# An antibody Fv against carboxyvinyl-carboxyphosphonate phosphorylmutase

The starting design is an antibody Fv that the modelling cannot place reliably on its target, a carboxyvinyl-carboxyphosphonate phosphorylmutase sequence from Chitinophagaceae. Every structure and binding effect here is a computed estimate, not a measurement.

Target: MNNYEIFLQLHQQPTPFIIANAWNVKSASRIEENGYKAIATSSSAIANSLGYEDGEKIPFSELLFVIRRISACTSIPLSVDLERGYTNDLAELNDNIRQLIEAGVVGINLEDAAVKTLAECGVKRISMAVFLYNATYKHLDTLVKKVNAEQSFTSLF

Starting design: VH: EVQLVESGGGLVQPGGSLRLSCVASGLTSIFPTMSWVRQAPGKGLEWVSAIFMIAGVTYYSDSVKGRFTISRDSSMNTLYLQMDSLRVEDTAVYFCARDKDPEGSFIFFPLSPFEYWGQGTLVTVSS VL: QSVVTQPPSVSAAPGQKVTISCSGGSFGVSLLAASWYQQLPGTAPKLLIYDVNKRASGIPDRFSGSKSGTSATLDITGLQTGDEADYYCGTVDFNRNVYVFGGGTKLTVL

Structure prediction before any mutation:
């Protein structure tokens, strides 16, 4: 069964499925290893992890690089948050979407295409948005502070 | 309201070419998939080709691949089917069809069911 | 020969129920996205059911779809003479990126 069929089947279940949001290969790999059935991206997490502000400030080419790396290193369905499409130019939007399809992406969220609500996607998927990313880096901050305070690496083991 | 009007059908000899057009009006989605579906006299429906209008990604049935080319104009309101190397077996009414509107902001990238249909244009391939 | 199989015909009296089946499992085509179309004589097809069991806009609830094992079904209850038509199932073949129609079922209302 290919990833399009798998992803469709997930949306046809009687109860909503949980989808986790990745921002790099490692987070996506951990999501897959822990039995999740599909991966979403978080546009804000990807942008922040690369030093960009939210709101399409990251160049599409850098977003696409992350998407391609995730797709190459995982085997479950991948869905991408494309915000408003990363361009005002229709020809460029065409090319952006084509590249995502070629990378193996099975779906996108696009704000300007339709009314934005979870209810309209049919209470079929529940995402973690940026919260998984935030929790991860809060824990990293805790570890870095603890090592510095203890002058020891013991807490990392 | 969505309206689809096909044109360009006619009589052509085997090996000939025809170009079909479908003018769409009343489109409310910027991400439609448009298709050509044909029906030979007394026969069932056969899907021919589709294009995801915004991205320009094209799909073809095996029966027409390499002979037919689907395209659209820059305004995204006209769909074309260039039919080359026509065979008697290509004789059919050709319908233009558009997929169902997406439910919400999420766009799933497979072919979708056909909610809107034109009335068809007849192509006859005969000596 | 269609890879998606329907009975060539069915018939029933007015007011009765008819069931039309659609199968693609033995040909490796999944019916996860099965749709049903009605074609009245001399007209373009009309979408009845999409995503197996969802009714298209304006379709009365006496038309319903379901999935059983490797088959999709269309049920028509309260049969009317105006329901006499050809009925097609259709689905996406995700492995070949093509759409496939069944061979069609002629419904006769006696």
């Amino acid at each position: 069964m290919n990833n399009y069929e798998i992803f469709l089947q997930l949306h046809q279940q009687p109860t909503p499925f949980i989808i986790a949001n990745a921002w790099n290969v490692k987070s996506a790999s951990r999501i897959e290893e822990n039995g999740y059935k599909a991966i979403a991206t978080s546009s804000s997490a990807i942008a922040n992890s690369l030093g960009y502000e939210d709101g399409e400030k990251i160049p599409f080419s850098e977003l696409l690089f992350v998407i391609r790396r995730i797709s190459a290193c995982t085997s479950i369905p991948l869905s991408v948050d494309l915000e408003r499409g990363y361009t005002n130019d229709l020809a460029e939007l065409n090319d952006n979407i084509r590249q995502l399809i070629e990378a193996g992406v099975v779906g996108i969220n696009l704000e300007d295409a339709a009314v934005k609500t979870l209810a309209e996607c049919g209470v079929k998927r529940i995402s973690m948005a940026v919260f998984l990313y935030n929790a991860t880096y809060k824990h990293l901050d805790t570890l870095v502070k603890k090592v510095n305070a203890e002058q020891s690496f013991t807490s990392l083991f | 309201e969505v309206q689809l009007v096909e044109s360009g059908g006619g009589l052509v000899q085997p090996g000939g070419s025809l170009r079909l057009s479908c003018v769409a009006s009343g489109l409310t989605s910027i991400f439609p998939t448009m298709s050509w579906v044909r029906q030979a006299p007394g026969k069932g429906l056969e899907w021919v080709s589709a294009i995801f209008m915004i991205a320009g990604v094209t799909y073809y049935s095996d029966s027409v691949k390499g002979r037919f080319t689907i395209s659209r104009d820059s305004s995204m309101n006209t769909l074309y089917l260039q039919m080359d190397s026509l065979r008697v077996e290509d004789t059919a009414v050709y319908f233009c069809a558009r997929d169902k509107d997406p439910e919400g902001s999420f766009i799933f990238f497979p072919l979708s069911p056909f909610e809107y249909w034109g009335q068809g244009t007849l192509v006859t391939v005969s000596s | 020969q269609s890879v998606v199989t329907q009975p060539p015909s069915v018939s029933a009296a007015p007011g009765q129920k008819v069931t039309i089946s659609c199968s693609g499992g033995s040909f490796g085509v999944s019916l996860l996205a099965a749709s049903w179309y009605q074609q009245l004589p001399g007209t373009a097809p009309k979408l009845l059911i999409y995503d197996v069991n969802k009714r298209a806009s304006g379709i009365p609830d006496r038309f319903s779809g379901s999935k059983s094992g490797t088959s999709a079904t269309l049920d028509i209850t309260g049969l009317q003479t105006g329901d006499e038509a050809d009925y097609y199932c259709g689905t996406v073949d995700f492995n070949r990126n093509v759409y496939v129609f069944g061979g069609g079922t002629k419904l006769t209302v006696l």

Antibody residues carry HC or LC, for heavy or light chain, and are numbered sequentially along each chain. Unlabelled residues are the target's. Each mutant is built on the incumbent, the best design so far.

## The target's helices

HC V57I/LC L32V alters two residues with no reliable contacts yet. What would you expect it to do to binding? Probably strengthen it, by prediction, so both mutations stay. HC Ile57 rests against Arg98 and Ile101, while LC Val32 meets Glu5 and Gln9 and hydrogen-bonds through its backbone to Gln12. These branched side chains plausibly suit the helical surfaces.

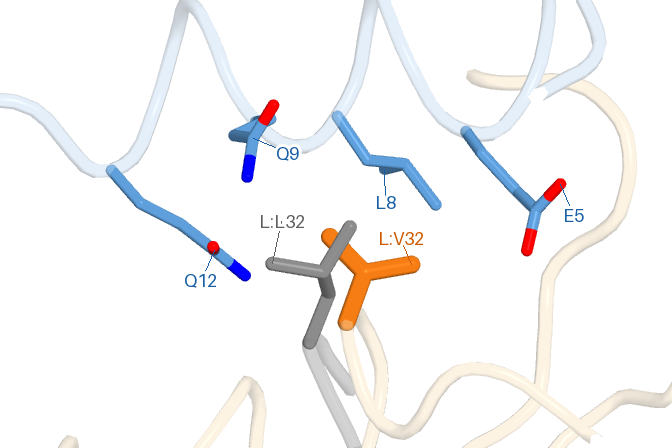
LC L32V near Glu5, Gln9 and Gln12, with the old side chain gray, the new one orange and target residues blue. Only one of the repeated predictions is pictured each time, with dashes for its possible hydrogen bonds; the discussion ignores those that don't recur across predictions.

In HC M53S/I54M/LC N97F, only HC Ile54 has a steady partner, Ile97. Would this make binding worse or better? Better, the model says, and it becomes the incumbent. The pose shifts: HC Met54 keeps Ile97, HC Ser53 grazes Asn94, and HC Met76 leaves Leu90. LC Phe97 gains Tyr4, an aromatic pairing that may help.

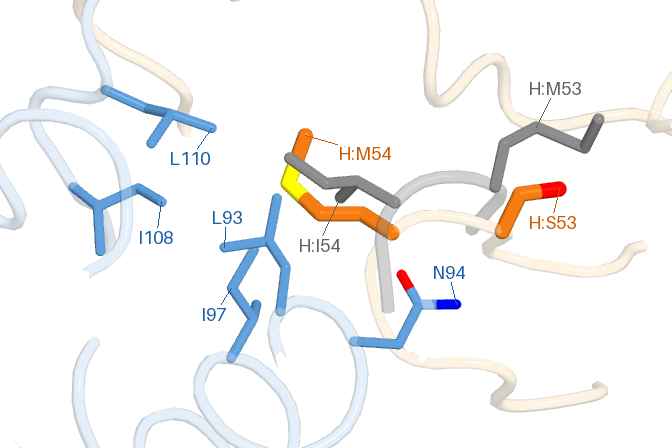
HC M53S/I54M beside Asn94 and Ile97.

## CDR-H3 and the target's strands

HC Met54 touches Ile97, HC Ser105 pairs backbones with Leu110, and HC Phe106 nestles among Phe7, Ser79, Gly107, Ile108, Asn109 and Arg125. Is HC M54N/S105N/F106D favourable or unfavourable? Strongly unfavourable in prediction, with no dependable pose. Replacing a well-surrounded ring with a charge is the likeliest cause.

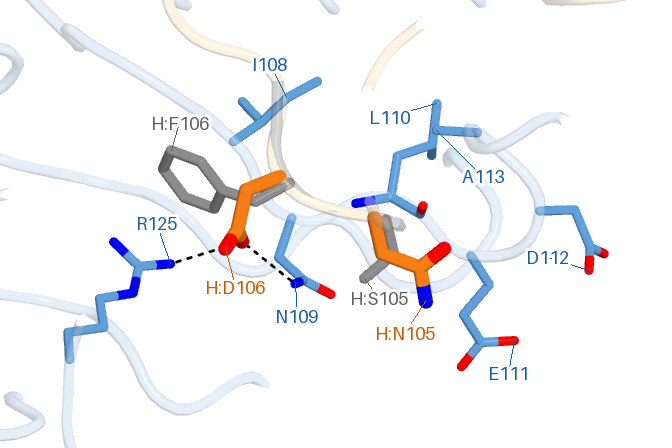
HC S105N/F106D with Asn109, Leu110 and Arg125.

HC F52V/G104W/F106Q changes that same ring, HC Phe52 against Ile101, and HC Gly104, which skims Thr117, Leu118 and Cys121. What should happen to binding? It is predicted to weaken. HC Val52 loses Ile101, HC Trp104 only brushes the target, and HC Gln106 hydrogen-bonds to His11, probably poor compensation for the lost packing.

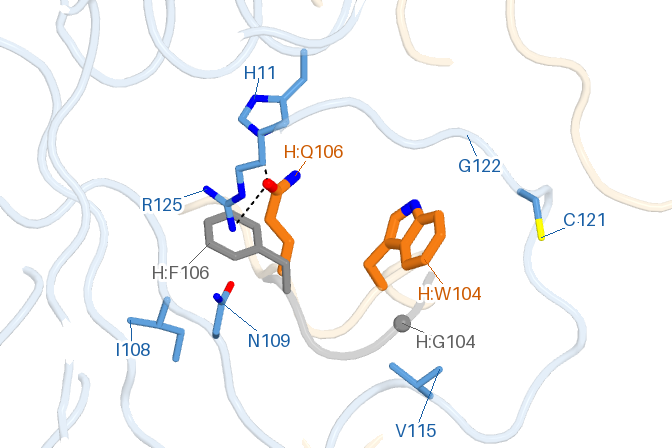
HC G104W/F106Q with His11, Val115 and Cys121.

HC A55V/F106W/LC V32P/F97K also replaces the ring, along with HC Ala55 at Arg98, LC Val32 at Leu8 and Gln12, and LC Phe97 at Tyr4. Worse or better? Far worse, as modelled, with no settled pose. Tryptophan may be too bulky, but the proline or the lysine could equally be responsible.

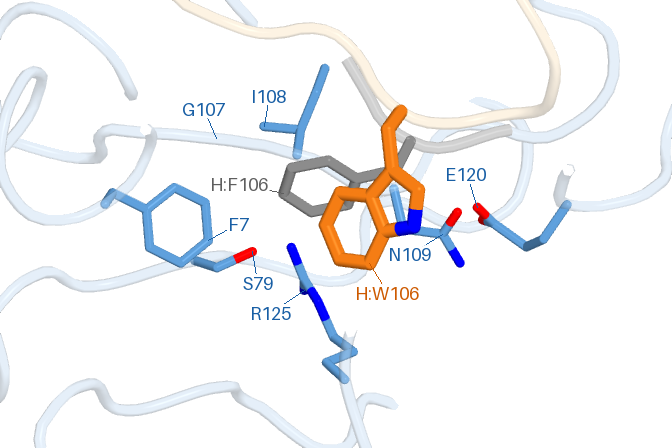
HC F106W among Phe7, Ile108 and Arg125.

HC Ile107 pairs backbones with Ile108 and touches Leu110 and Ala113. It changes in HC M54S/F106Q/I107F/LC V32T, together with the ring and the residues contacting Ile97 and Leu8. Is that favourable? The prediction is highly unfavourable, and the placement becomes uncertain. Thinning several hydrophobic contacts at once may be too much.

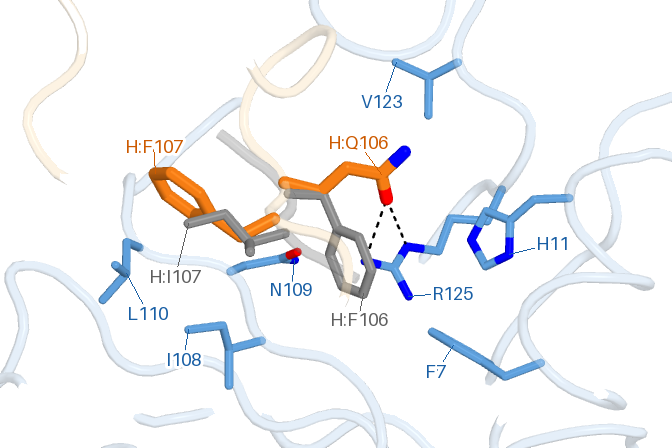
HC F106Q/I107F near Phe7, Ile108 and Leu110.

HC M54N/G104S/S105N/P110G revisits the Ile97 contact and the Leu110 backbone pairing, and alters HC Gly104 and HC Pro110, both only lightly engaged. What would you expect? A predicted strengthening, and all four are carried forward. In a shifted pose, HC Asn54 meets Asn94 with a backbone hydrogen bond, and HC Asn105 keeps Leu110 while bonding to Ala114's backbone. These polar links may help. Both asparagines appeared earlier beside HC F106D, which deepens suspicion of that aspartate.

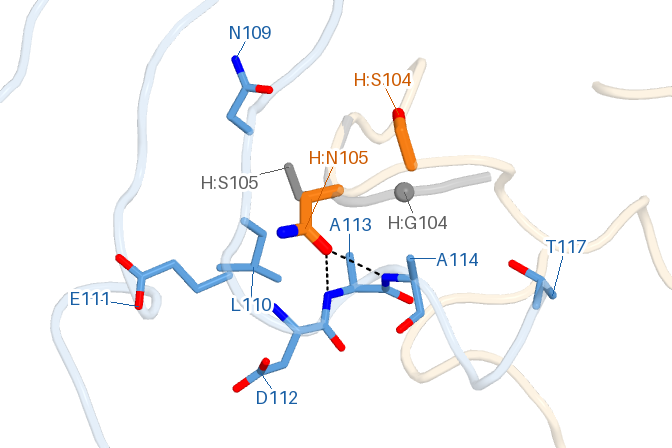
HC G104S/S105N beside Leu110, Ala113 and Ala114.

## The surface between helix and strand

HC Phe109 lies against Ile97, Ile101 and the stretch from Val105 to Ile108, pairing backbones with Val106. LC Phe94 covers Asn2, Tyr4, Glu5 and Leu8, and HC Ser29 has no steady partner. Would HC S29V/F109I/LC F94M be worse or better? Much worse by prediction, with no reliable docking. Losing two broadly engaged rings probably explains it.

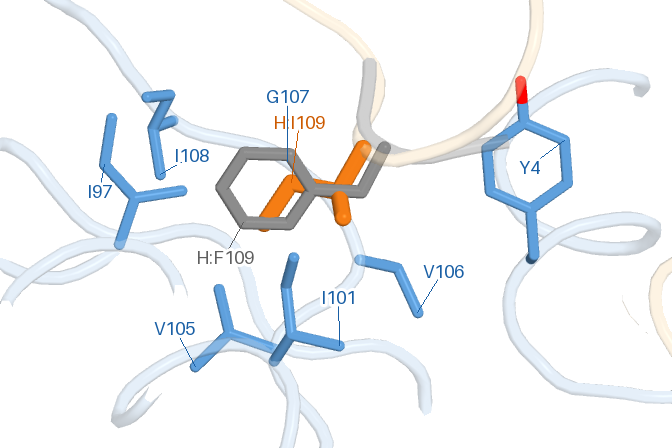
HC F109I near Ile97, Ile101 and Val106.

HC N54T/F109Q replaces the Asn94 contact and, again, HC Phe109. Favourable or unfavourable? Very unfavourable in the model, which finds no convincing pose. A polar amide seems a poor match for this greasy patch.

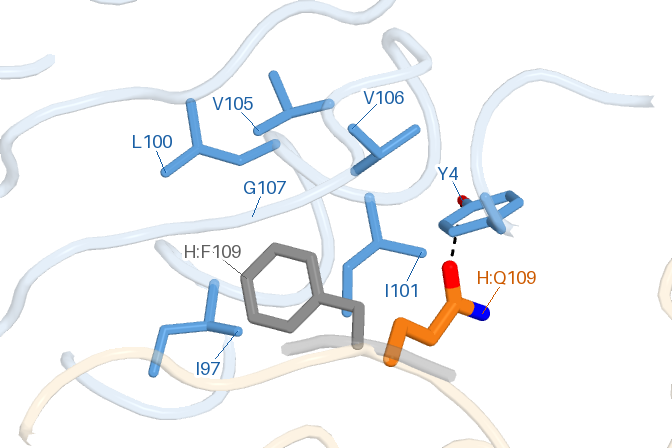
HC F109Q near Ile97, Ile101 and Val105.

HC N105D/F109I combines a change to that ring with one at the residue bonded to Leu110 and Ala114. What does it do to binding? Predicted binding falls sharply, and the pose is unresolved. Isoleucine, though hydrophobic, may lack the ring's reach, but the new charge could also contribute.

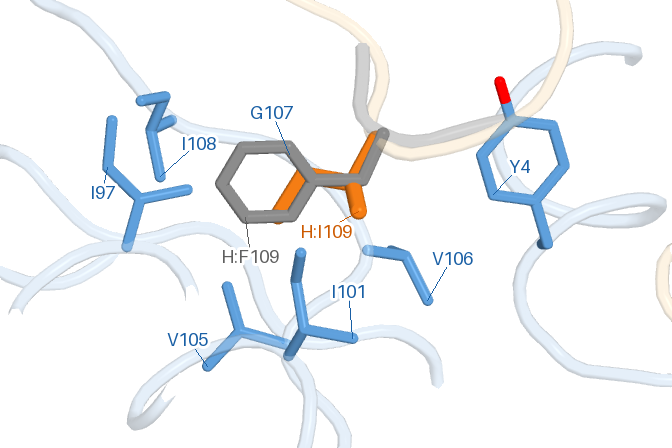
HC F109I with Tyr4, Ile101 and Ile108.

HC N105M/I107W/LC N95Q alters two residues that pair backbones with Leu110 and Ile108, plus one that skims Asn2. Worse or better? Far worse, computationally, with no trustworthy placement. Larger side chains may disrupt the close backbone pairing.

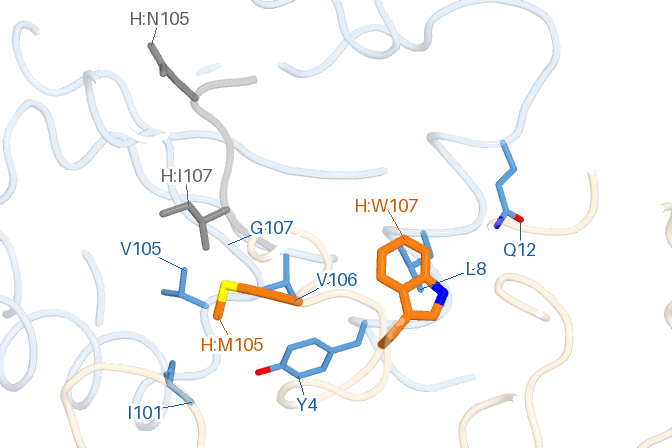
HC N105M/I107W laid onto the incumbent's pose, with Tyr4, Ile101 and Val106 drawn.

## The rim and the CDR-H3 contacts

In HC P32G/G56D/LC F94Y, HC Pro32 has no steady contact, HC Gly56 grazes Arg98, and LC Phe94 sits on the N-terminal helix. Is the change favourable? Yes, by prediction, and this is the new incumbent. LC Tyr94 keeps Asn2, Tyr4 and Glu5 but not Leu8, HC Asp56 brushes Asn94, and HC Phe31 loses Ile97. These contacts do not explain the gain.

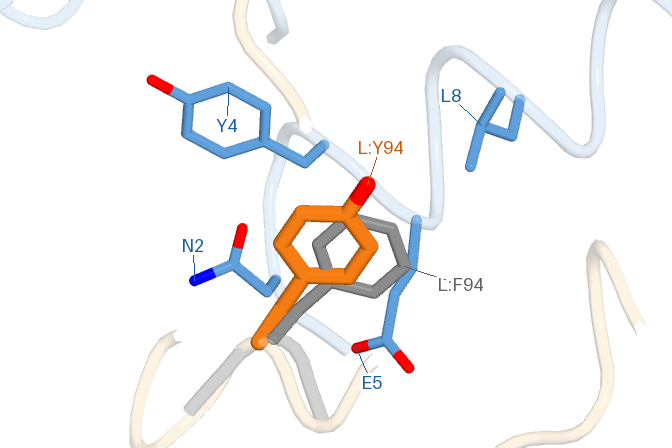
LC F94Y against Asn2, Tyr4 and Glu5.

HC F52W/F106D/E115A changes the ring on Ile101, the ring between Phe7 and Arg125, and an unengaged glutamate. What would you expect of binding? A large predicted loss. HC Trp52 adds Ile97, and HC Asp106 forms a salt bridge with Arg125 and a hydrogen bond to Asn109. However, HC Phe108 loses Tyr4 and Val106, and the polar gains apparently cannot replace the packing.

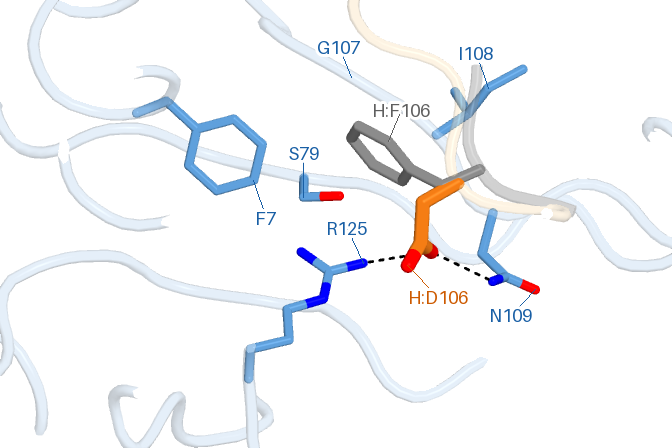
HC F106D with Asn109 and Arg125.

Of the residues changed in HC F31V/T33Y/S53Q, only HC Phe31 has steady contacts, with Leu93 and Leu110. Worse or better? Neither, in prediction, so the incumbent stays. HC Val31 just reaches Leu110, HC Gln53 skims Asn94, and HC Tyr33 finds no partner. HC Ile107 also loses Leu110, suggesting that packing at this edge is negotiable.

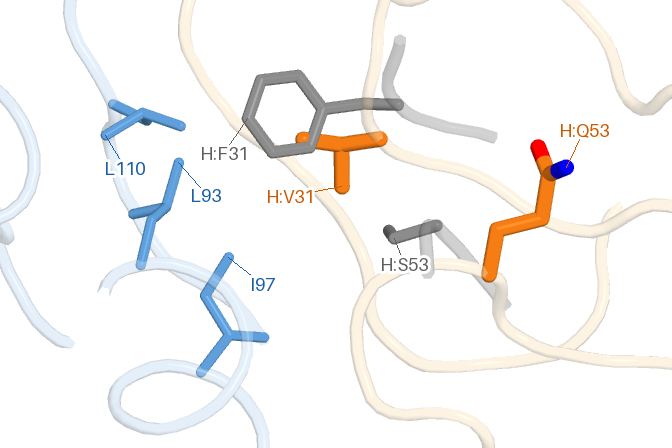
HC F31V/S53Q near Leu93 and Leu110.

HC D56Y/S104T/LC S30E/F97Y alters two glancing HC contacts, LC Ser30's hydrogen bond to Glu5, and LC Phe97 on Tyr4. Favourable or unfavourable? Markedly unfavourable, as computed. The HC contacts remain faint and LC Tyr97 keeps Tyr4, but LC Glu30 loses the hydrogen bond. Repulsion from Glu5 is a plausible cause.

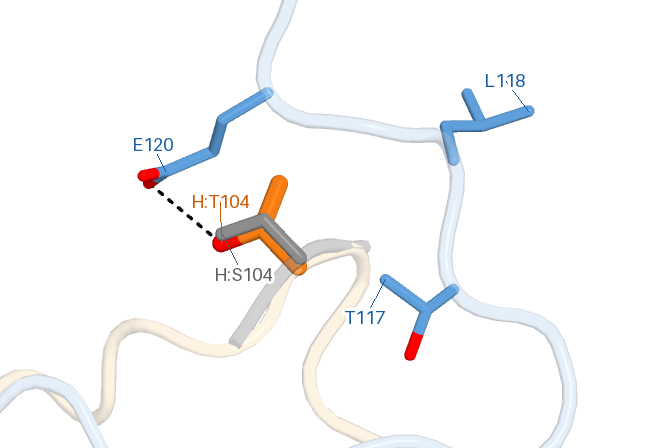
HC S104T near Thr117, Leu118 and Glu120.

HC F52W/F106D/L111Y returns to the rings on Ile101 and Phe7, and replaces a leucine with no steady partner. What happens to binding? It probably weakens, says the model. HC Trp52 holds Ile101 and HC Tyr111 stays unengaged. HC Asp106 again bridges to Arg125 while HC Phe108 loses Tyr4 and Val106, pointing to the same poor trade.

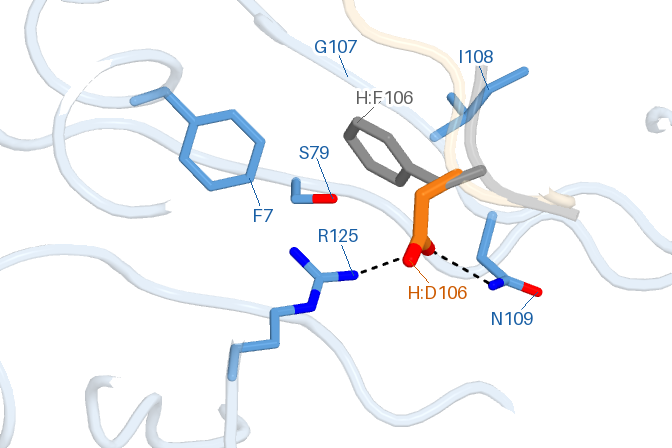
HC F106D among Phe7, Asn109 and Arg125.

## What the target wants

The best design is the incumbent that gained HC P32G/G56D/LC F94Y. It has a confident modelled interface and is predicted to bind far better than the start.

Final design: VH: EVQLVESGGGLVQPGGSLRLSCVASGLTSIFGTMSWVRQAPGKGLEWVSAIFSNADITYYSDSVKGRFTISRDSSMNTLYLQMDSLRVEDTAVYFCARDKDPESNFIFFGLSPFEYWGQGTLVTVSS VL: QSVVTQPPSVSAAPGQKVTISCSGGSFGVSLVAASWYQQLPGTAPKLLIYDVNKRASGIPDRFSGSKSGTSATLDITGLQTGDEADYYCGTVDYNRFVYVFGGGTKLTVL

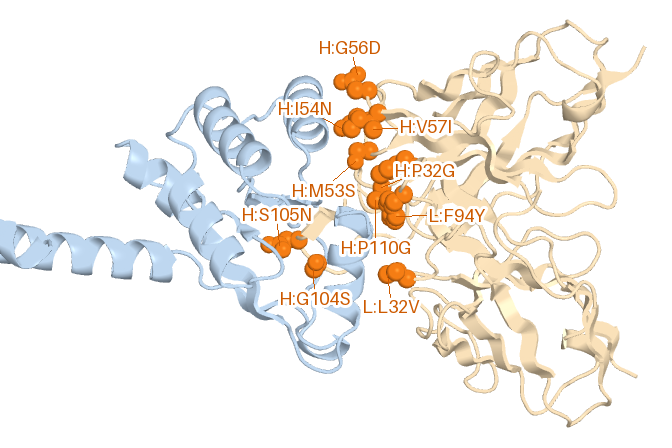
The final complex, with the target pale blue, the antibody pale orange and side chains that differ from the start as orange spheres.

The predictions favour a CDR-H3 that lies along the target like an extra strand, with HC Asn105, HC Ile107 and HC Phe109 pairing backbones with Leu110, Ile108 and Val106. They favour phenylalanine at HC 106 and HC 109: every mutant replacing either fares worse, though none changes it alone. HC Phe108 adds packing against Tyr4, Phe7 and Leu8.

Around that core, the model favours hydrophobic HC Phe52 and HC Ile57 on Ile101. On the N-terminal helix it favours aromatics at LC 94 and LC 97, a compact LC Val32, and a small hydrogen-bonding LC Ser30. HC 31, HC 33 and HC 53 appear more forgiving.

The predictions argue against bulky side chains at HC 107, negative charge facing Glu5, and giving up a well-packed ring for a hydrogen bond or salt bridge.